The target is an antirepressor protein C-terminal domain-containing protein from Bacillota.

Target sequence: MNDVLNVTATQIDDMKHCIGFAIQRVKRGKYKAYRNRYIASDDNRGWDDLVSKGLARKQSFKNGSGENPQLYYLSEEGFRFLGGLLEVKITEMD

Starting nanobody, numbered sequentially along the chain: QVQLVESGGGLVQAGGSLRLSCAASGSIFDDNFVGWYRQAPGKQRELVAAILLGDKTEYADSVKGRFTLSRDNAKNTVYLQMNSLKPEDTAVYYCNVIRVREYWGQGTQVTVSS

Predicted complex (target, then binder):
């Protein structure tokens, strides 16, 4: 497989988890995502790398002295990239 | 297609209170990220309050103890109760939901006079 963007297997697994991907839910080559979220307790190197590559987006919280949770989610390009790797079309469940 | 509409903004004196509402045209708030953001003129947009998972809420340090986020799923509405308002809270407040795609309202102005 020719991969223009260099991502790791762990990053692919995280992207799949982010959208709830399960092969048994693929119908006629399509996966209808019902979620798009990955919560980290702090900055996450793998997800920040995906953000820098335009495959994901990030929303951060500022908690006083406590945790600094991060919300990561796939961008439109992230959906296209992951869909290409999985050989499925990924759309929003409606 | 989901649409979000904010309301409840206005002019209030420092120390006062306002309750913002964000109504959705469909059932979108269960198990999804819901956030309130604000943006003052010349400043970057900042996250003020959010529901991350289920009923767990998080707040920016600048509003913690003064603002309360709540959800009424029967009305497809989330609320931001803002107490002890300060001039620094003056901003346009935006409701945000991330289901699969990202949804934003058009914003509601909050102005806190000294």
């Amino acid at each position: 497989m020719n991969d223009v963007l260099n991502v790791t297997a762990t990053q692919i697994d995280d992207m799949k988890h982010c959208i709830g991907f399960a092969i048994q839910r693929v119908k006629r080559g399509k996966y209808k995502a019902y979620r798009n979220r990955y919560i980290a307790s702090d900055d996450n190197r793998g997800w920040d790398d995906l953000v820098s590559k335009g495959l994901a987006r990030k929303q951060s919280f500022k908690n006083g002295s406590g945790e600094n949770p991060q919300l990561y989610y796939l961008s439109e390009e992230g959906f296209r990239f992951l869909g290409g790797l999985l050989e499925v079309k990924i759309t929003e469940m409606d | 297609q989901v649409q979000l509409v904010e309301s409840g903004g206005g002019l209030v004196q420092a120390g006062g209170s306002l309750r913002l509402s964000c109504a959705a045209s469909g059932s979108i708030f269960d198990d999804n990220f819901v956030g309130w953001y604000r943006q003052a003129p010349g400043k970057q947009r900042e996250l003020v309050a959010a529901i991350l998972l289920g009923d767990k809420t998080e707040y920016a340090d600048s509003v913690k103890g003064r603002f309360t986020l709540s959800r009424d799923n029967a009305k497809n509405t989330v609320y931001l109760q803002m107490n002890s308002l300060k001039p620094e809270d003056t901003a346009v407040y935006y409701c945000n939901v991330i289901r699969v795609r990202e949804y934003w309202g058009q914003g509601t102005q909050v102005t806190v006079s000294s």

Every structure here is a computer model, and every binding outcome is a prediction rather than a measurement.

We begin with R99V and Y103E in the binder's CDR3, which together made for a better predicted binder. R99 had formed a salt bridge with target E92, and Y103 had hydrogen-bonded to it. Both interactions disappeared, although V99 kept the backbone hydrogen bond to target N36. Meanwhile, in CDR1, D31 gained a salt bridge with target R35, and N32 bonded to the backbone of target Y34. Those gains may have outweighed the losses. This design became the template.

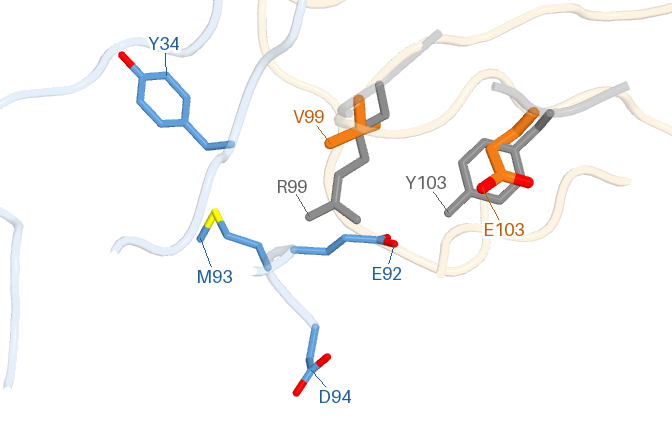
R99V and Y103E near target Y34, E92, M93 and D94, with old side chains gray, new ones orange and target residues blue. Each close-up shows one of several predicted models, with close polar atoms joined by dashes; only those that persist from model to model count as bonds in the text.

With L53M in CDR2 and V100M in CDR3, the binder's predicted hold loosened. M53 kept leucine's contact with target I39 and added R37. M100 still lay against target F79 and E92 and reached I90 and T91, but gave up valine's contact with A33 and its backbone bond to N36. Binder D31 also lost its bridge to target R35. The long methionine at 100 may have unsettled the loop, and the template stayed.

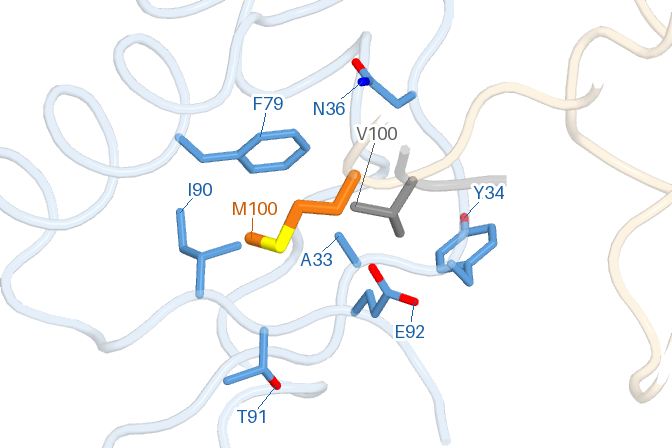
V100M among target A33, N36, F79, I90, T91 and E92.

Per the model, F29L in CDR1 with V99L probably impaired recognition severely. F29 had only grazed target Y34 and M93, and V99 had bound target N36 through its backbone. The variant could not be placed reliably on the target, and the old contacts do not explain so large a drop.

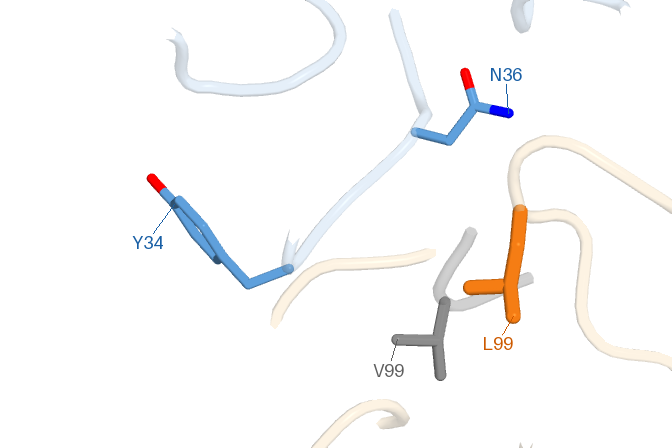
V99L laid onto the earlier design's pose, near target Y34 and N36.

Against the target, V99W with E102I, both in CDR3, made for a far worse predicted binder. No trustworthy complex emerged. Tryptophan added bulk where the binder's backbone met target N36, and isoleucine could not supply the hydrogen bonds that E102 had made to target Q59 and Y73. Either could have been responsible.

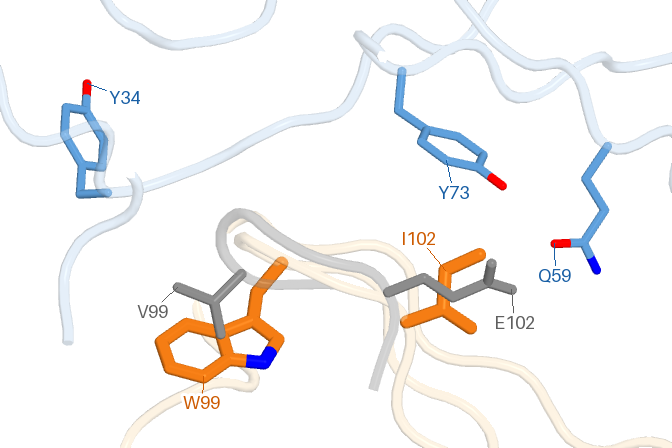
V99W and E102I with target Y34, Q59 and Y73.

Once F33Q in CDR1 and V99Q were present, the modelled hold weakened sharply, and the binding arrangement was uncertain. The ring of binder F33 had rested against target F61 and L71. A polar amide is a poor substitute on such a hydrophobic surface, which may explain the loss, though the mutation at 99 could also have contributed.

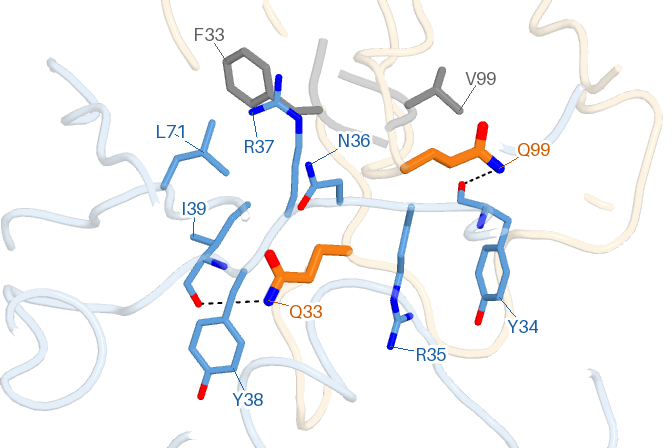
V99Q and F33Q near target Y34, N36, I39 and L71.

The CDR2 pair L52I and L53Y probably impaired recognition, according to the model. L52 had touched target I39, F61 and P69, whereas isoleucine, which branches closer to the backbone, missed P69. Y53 kept target I39 and added R37, and binder D31 gained a salt bridge to that arginine. Extra contacts evidently did not guarantee a better fit, and we kept the template.

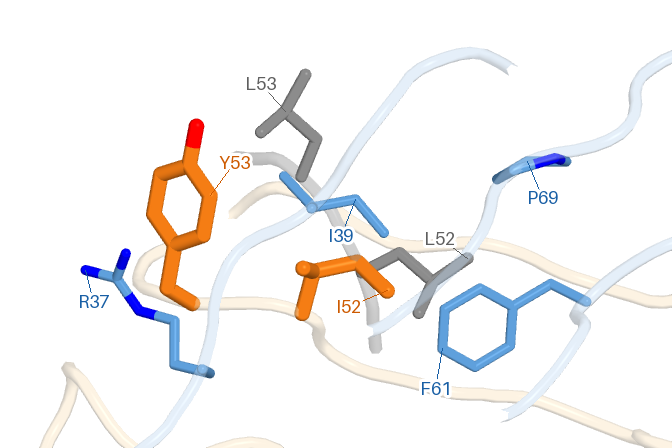
L52I and L53Y beside target R37, I39, F61 and P69.

L53S with V100L made for a better binder in the prediction. The small serine only brushed target R37 and I39, giving up leucine's packing against I39. L100 preserved valine's contacts with target A33, F79 and E92, along with the backbone bond to N36, and binder D31 settled against target Y34. The contacts do not reveal which mutation helped, but a large side chain at 53 was apparently dispensable. This became the template.

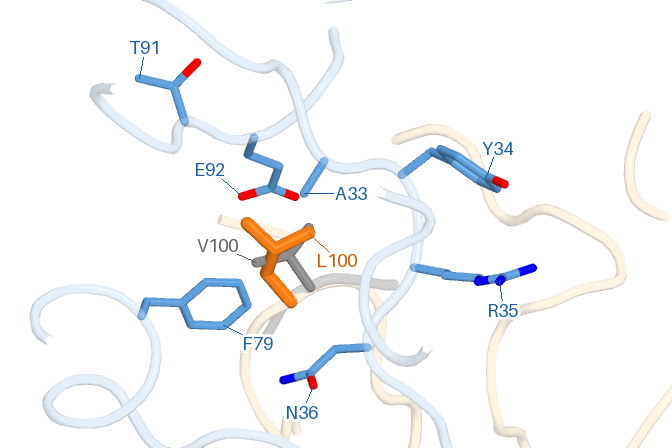
V100L among target A33, N36, F79, T91 and E92.

With D31T and S53H in place, the predicted hold loosened greatly, leaving no dependable model of the complex. By now, binder D31 formed salt bridges with target R35 and R37, which neutral threonine could not replace. Histidine also returned bulk to position 53, near target I39. The lost charge is a plausible cause, but it was not tested alone.

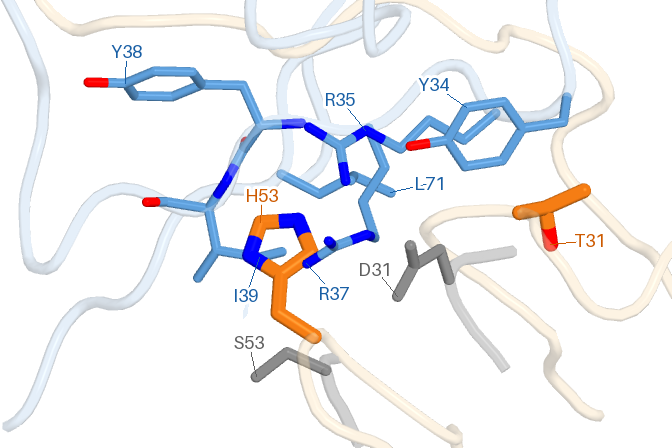
D31T and S53H laid onto the earlier design's pose, near target R35, R37 and I39.

Per the model, F29M with I98M in CDR3 probably did serious harm to recognition. In the template, F29 lay against target Y34 and M93, and I98 against target Y73. Methionine is also hydrophobic, but its flexibility may have left the loops less well organized. With no reliable placement of the variant, that remains a guess.

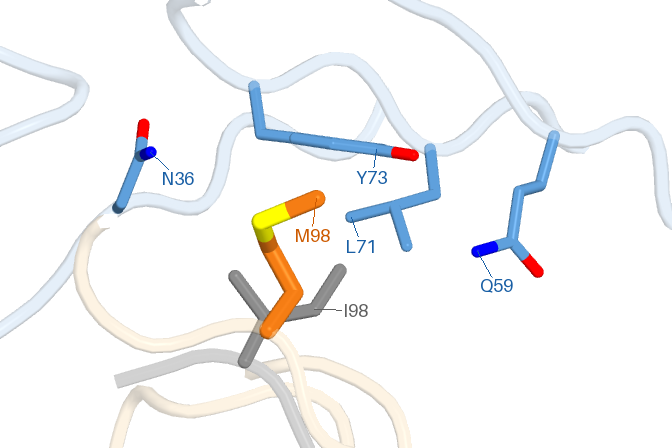
I98M laid onto the earlier design's pose, near target Q59, L71 and Y73.

Two CDR3 mutations, N96D and R101K, made for a worse predicted binder. D96 retained asparagine's hydrogen bond to target Q59, while adding a negative charge. R101 had formed a salt bridge with target E76, but lysine found no stable partner. Keeping the positive charge was not enough, perhaps because lysine lacks arginine's reach and broad hydrogen-bonding head. The template stayed.

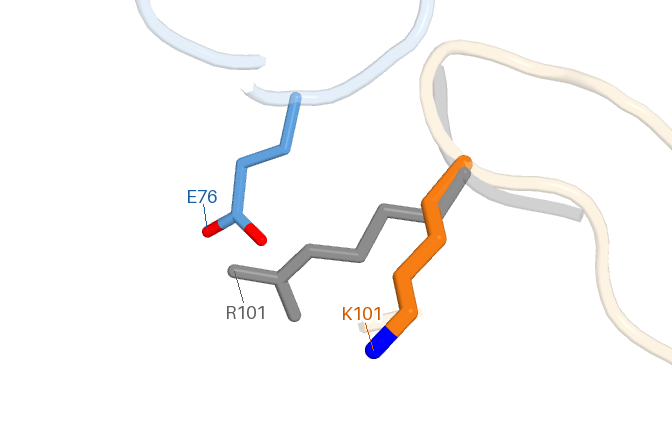
R101K beside target E76.

With F29N and E103Y, the binder's computed hold tightened. N29 traded phenylalanine's packing against target Y34 and M93 for a hydrogen bond to the Y34 backbone. E103 had made no lasting contact, whereas the restored tyrosine lay against target E92 and hydrogen-bonded to it. A neutral donor plausibly suited that acidic neighbor better than another acid. Binder V99 also gained contact with target E92, and L100 with N36 and T91. We carried both mutations into the template.

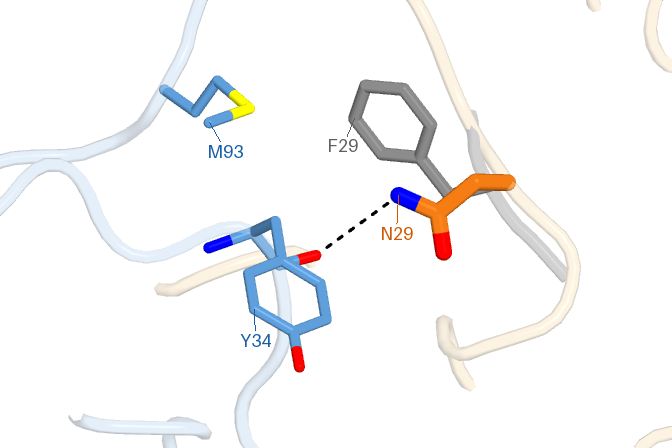
F29N beside target Y34 and M93.

The model suggested that D31G with E102G greatly impaired recognition. G31 lost the salt bridges to target R35 and R37 and barely reached that loop. E102 had bridged to target R57 and hydrogen-bonded to Q59 and Y73, but G102 kept only a backbone bond to Y73. Binder V99 also lost its backbone pairing with target N36. Removing both acids, while making their loops more flexible, probably undermined the interface.

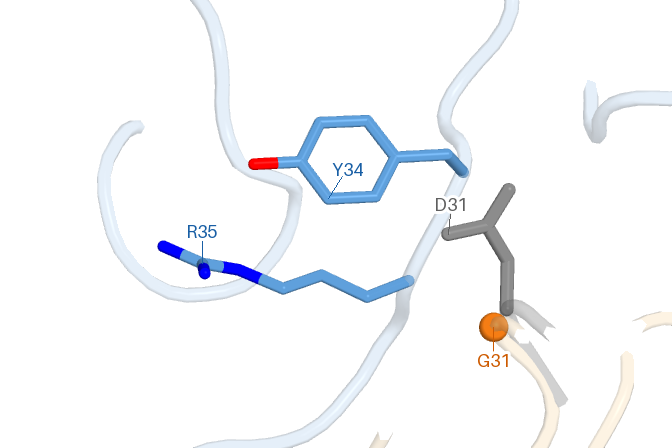
D31G near target Y34 and R35, with the old binder laid onto the new pose.

Restoring the starting residues with V99R and L100V made for an essentially unchanged binder in the prediction. R99 kept the backbone bond to target N36, regained its salt bridge with E92 and bonded to the backbones of M93 and D94. V100 still touched target A33 and F79, but exchanged contacts with N36, I90 and T91 for Y34 and R35. Gains and losses may have balanced, and the template stood.

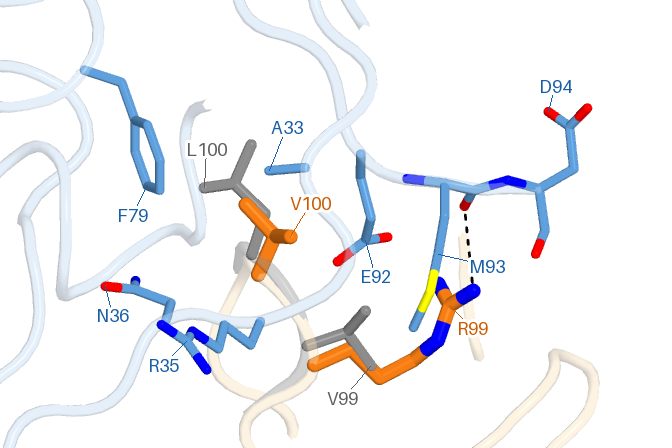
V99R and L100V among target A33, N36, F79, E92, M93 and D94.

Given F33I and I98R, the expected hold loosened drastically. Binder I33 kept target L71 but lost F61. R98 still touched target Y73 and added L71, bringing a charge to a largely hydrophobic patch. Binder N29 and N32 both lost their bonds to the target Y34 backbone, suggesting that the disturbance spread through CDR1.

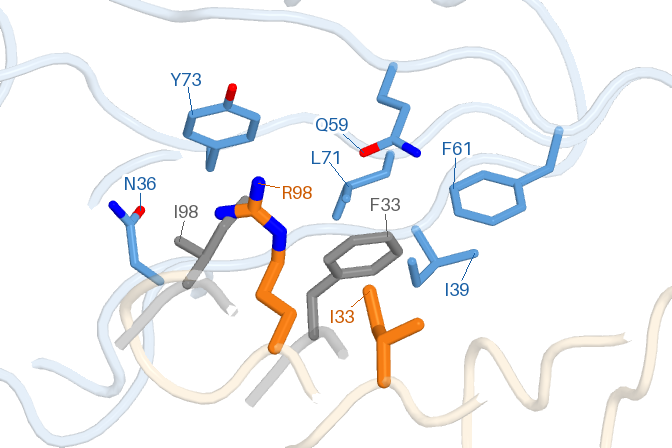
F33I and I98R with target F61, L71 and Y73.

Per the model, N29D with Y103L probably impaired recognition. Neither new side chain held a steady contact. Aspartate lacks the amide donor that N29 could offer the target Y34 backbone, and leucine lacks the hydroxyl that Y103 offered target E92. Those missing hydrogen bonds could account for the decline, and the template stayed.

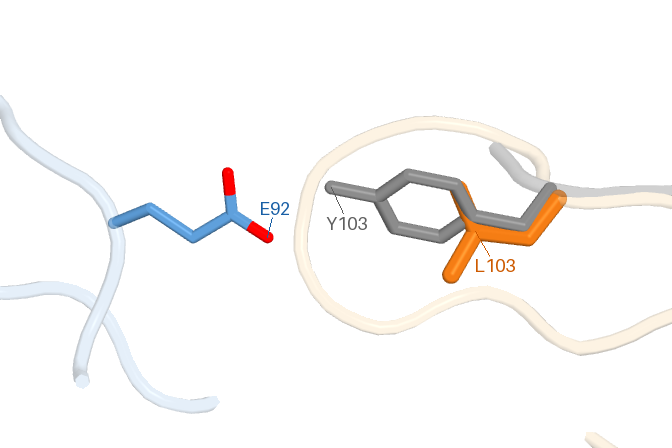
Y103L beside target E92.

N29L with D31M made for a much worse predicted binder, with no convincing placement on the target. These hydrophobic side chains could replace neither N29's hydrogen bond to target Y34 nor D31's salt bridges to target R35 and R37. This polar stretch of the target probably needed polar partners.

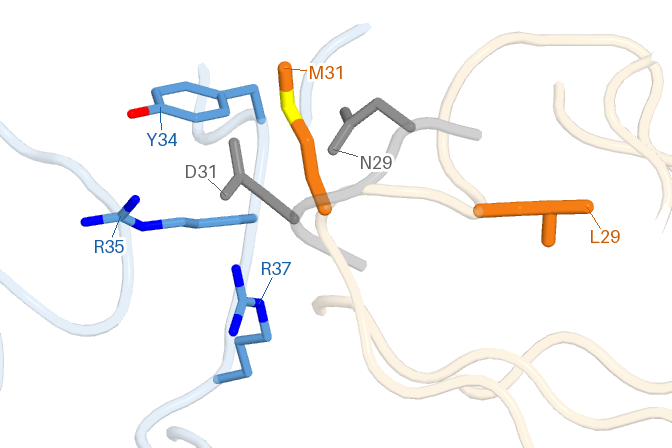
N29L and D31M near target Y34, R35 and R37.

The best design overall was therefore the template carrying F29N, L53S, R99V and V100L, with Y103 restored. It was predicted to bind far better than the starting nanobody, and its interface was modelled with confidence.

Final sequence: QVQLVESGGGLVQAGGSLRLSCAASGSINDDNFVGWYRQAPGKQRELVAAILSGDKTEYADSVKGRFTLSRDNAKNTVYLQMNSLKPEDTAVYYCNVIVLREYWGQGTQVTVSS

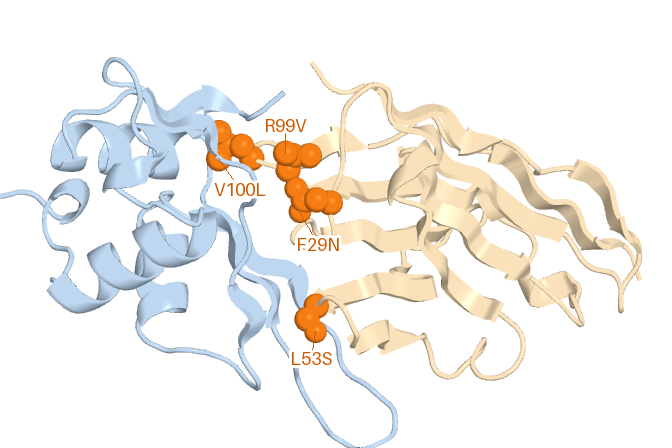
The whole final complex, with the target pale blue, the binder pale orange and side chains that differ from the start as orange spheres.

So what does this target want from a binder? Mutations always came in pairs, so each preference is an inference. The predictions favor acids at binder 31, facing target R35 and R37, and at 102, facing R57, Q59 and Y73. They favor hydrogen-bond donors, with N29 meeting the target Y34 backbone and Y103 meeting E92. They also favor hydrophobic packing: binder F33 on target F61 and L71, L52 on I39 and F61, I98 on Y73, and leucine or valine at 100 against A33 and F79.

At binder 99, valine and arginine both preserved the backbone pairing with target N36. Small serine suited 53, and N96 and R101 are worth keeping. The predictions argue against removing the acids at 31 and 102, replacing the ring at 33, or treating similar side chains as interchangeable. Every design that introduced methionine, or put leucine, tryptophan or glutamine at 99, was predicted to bind less well.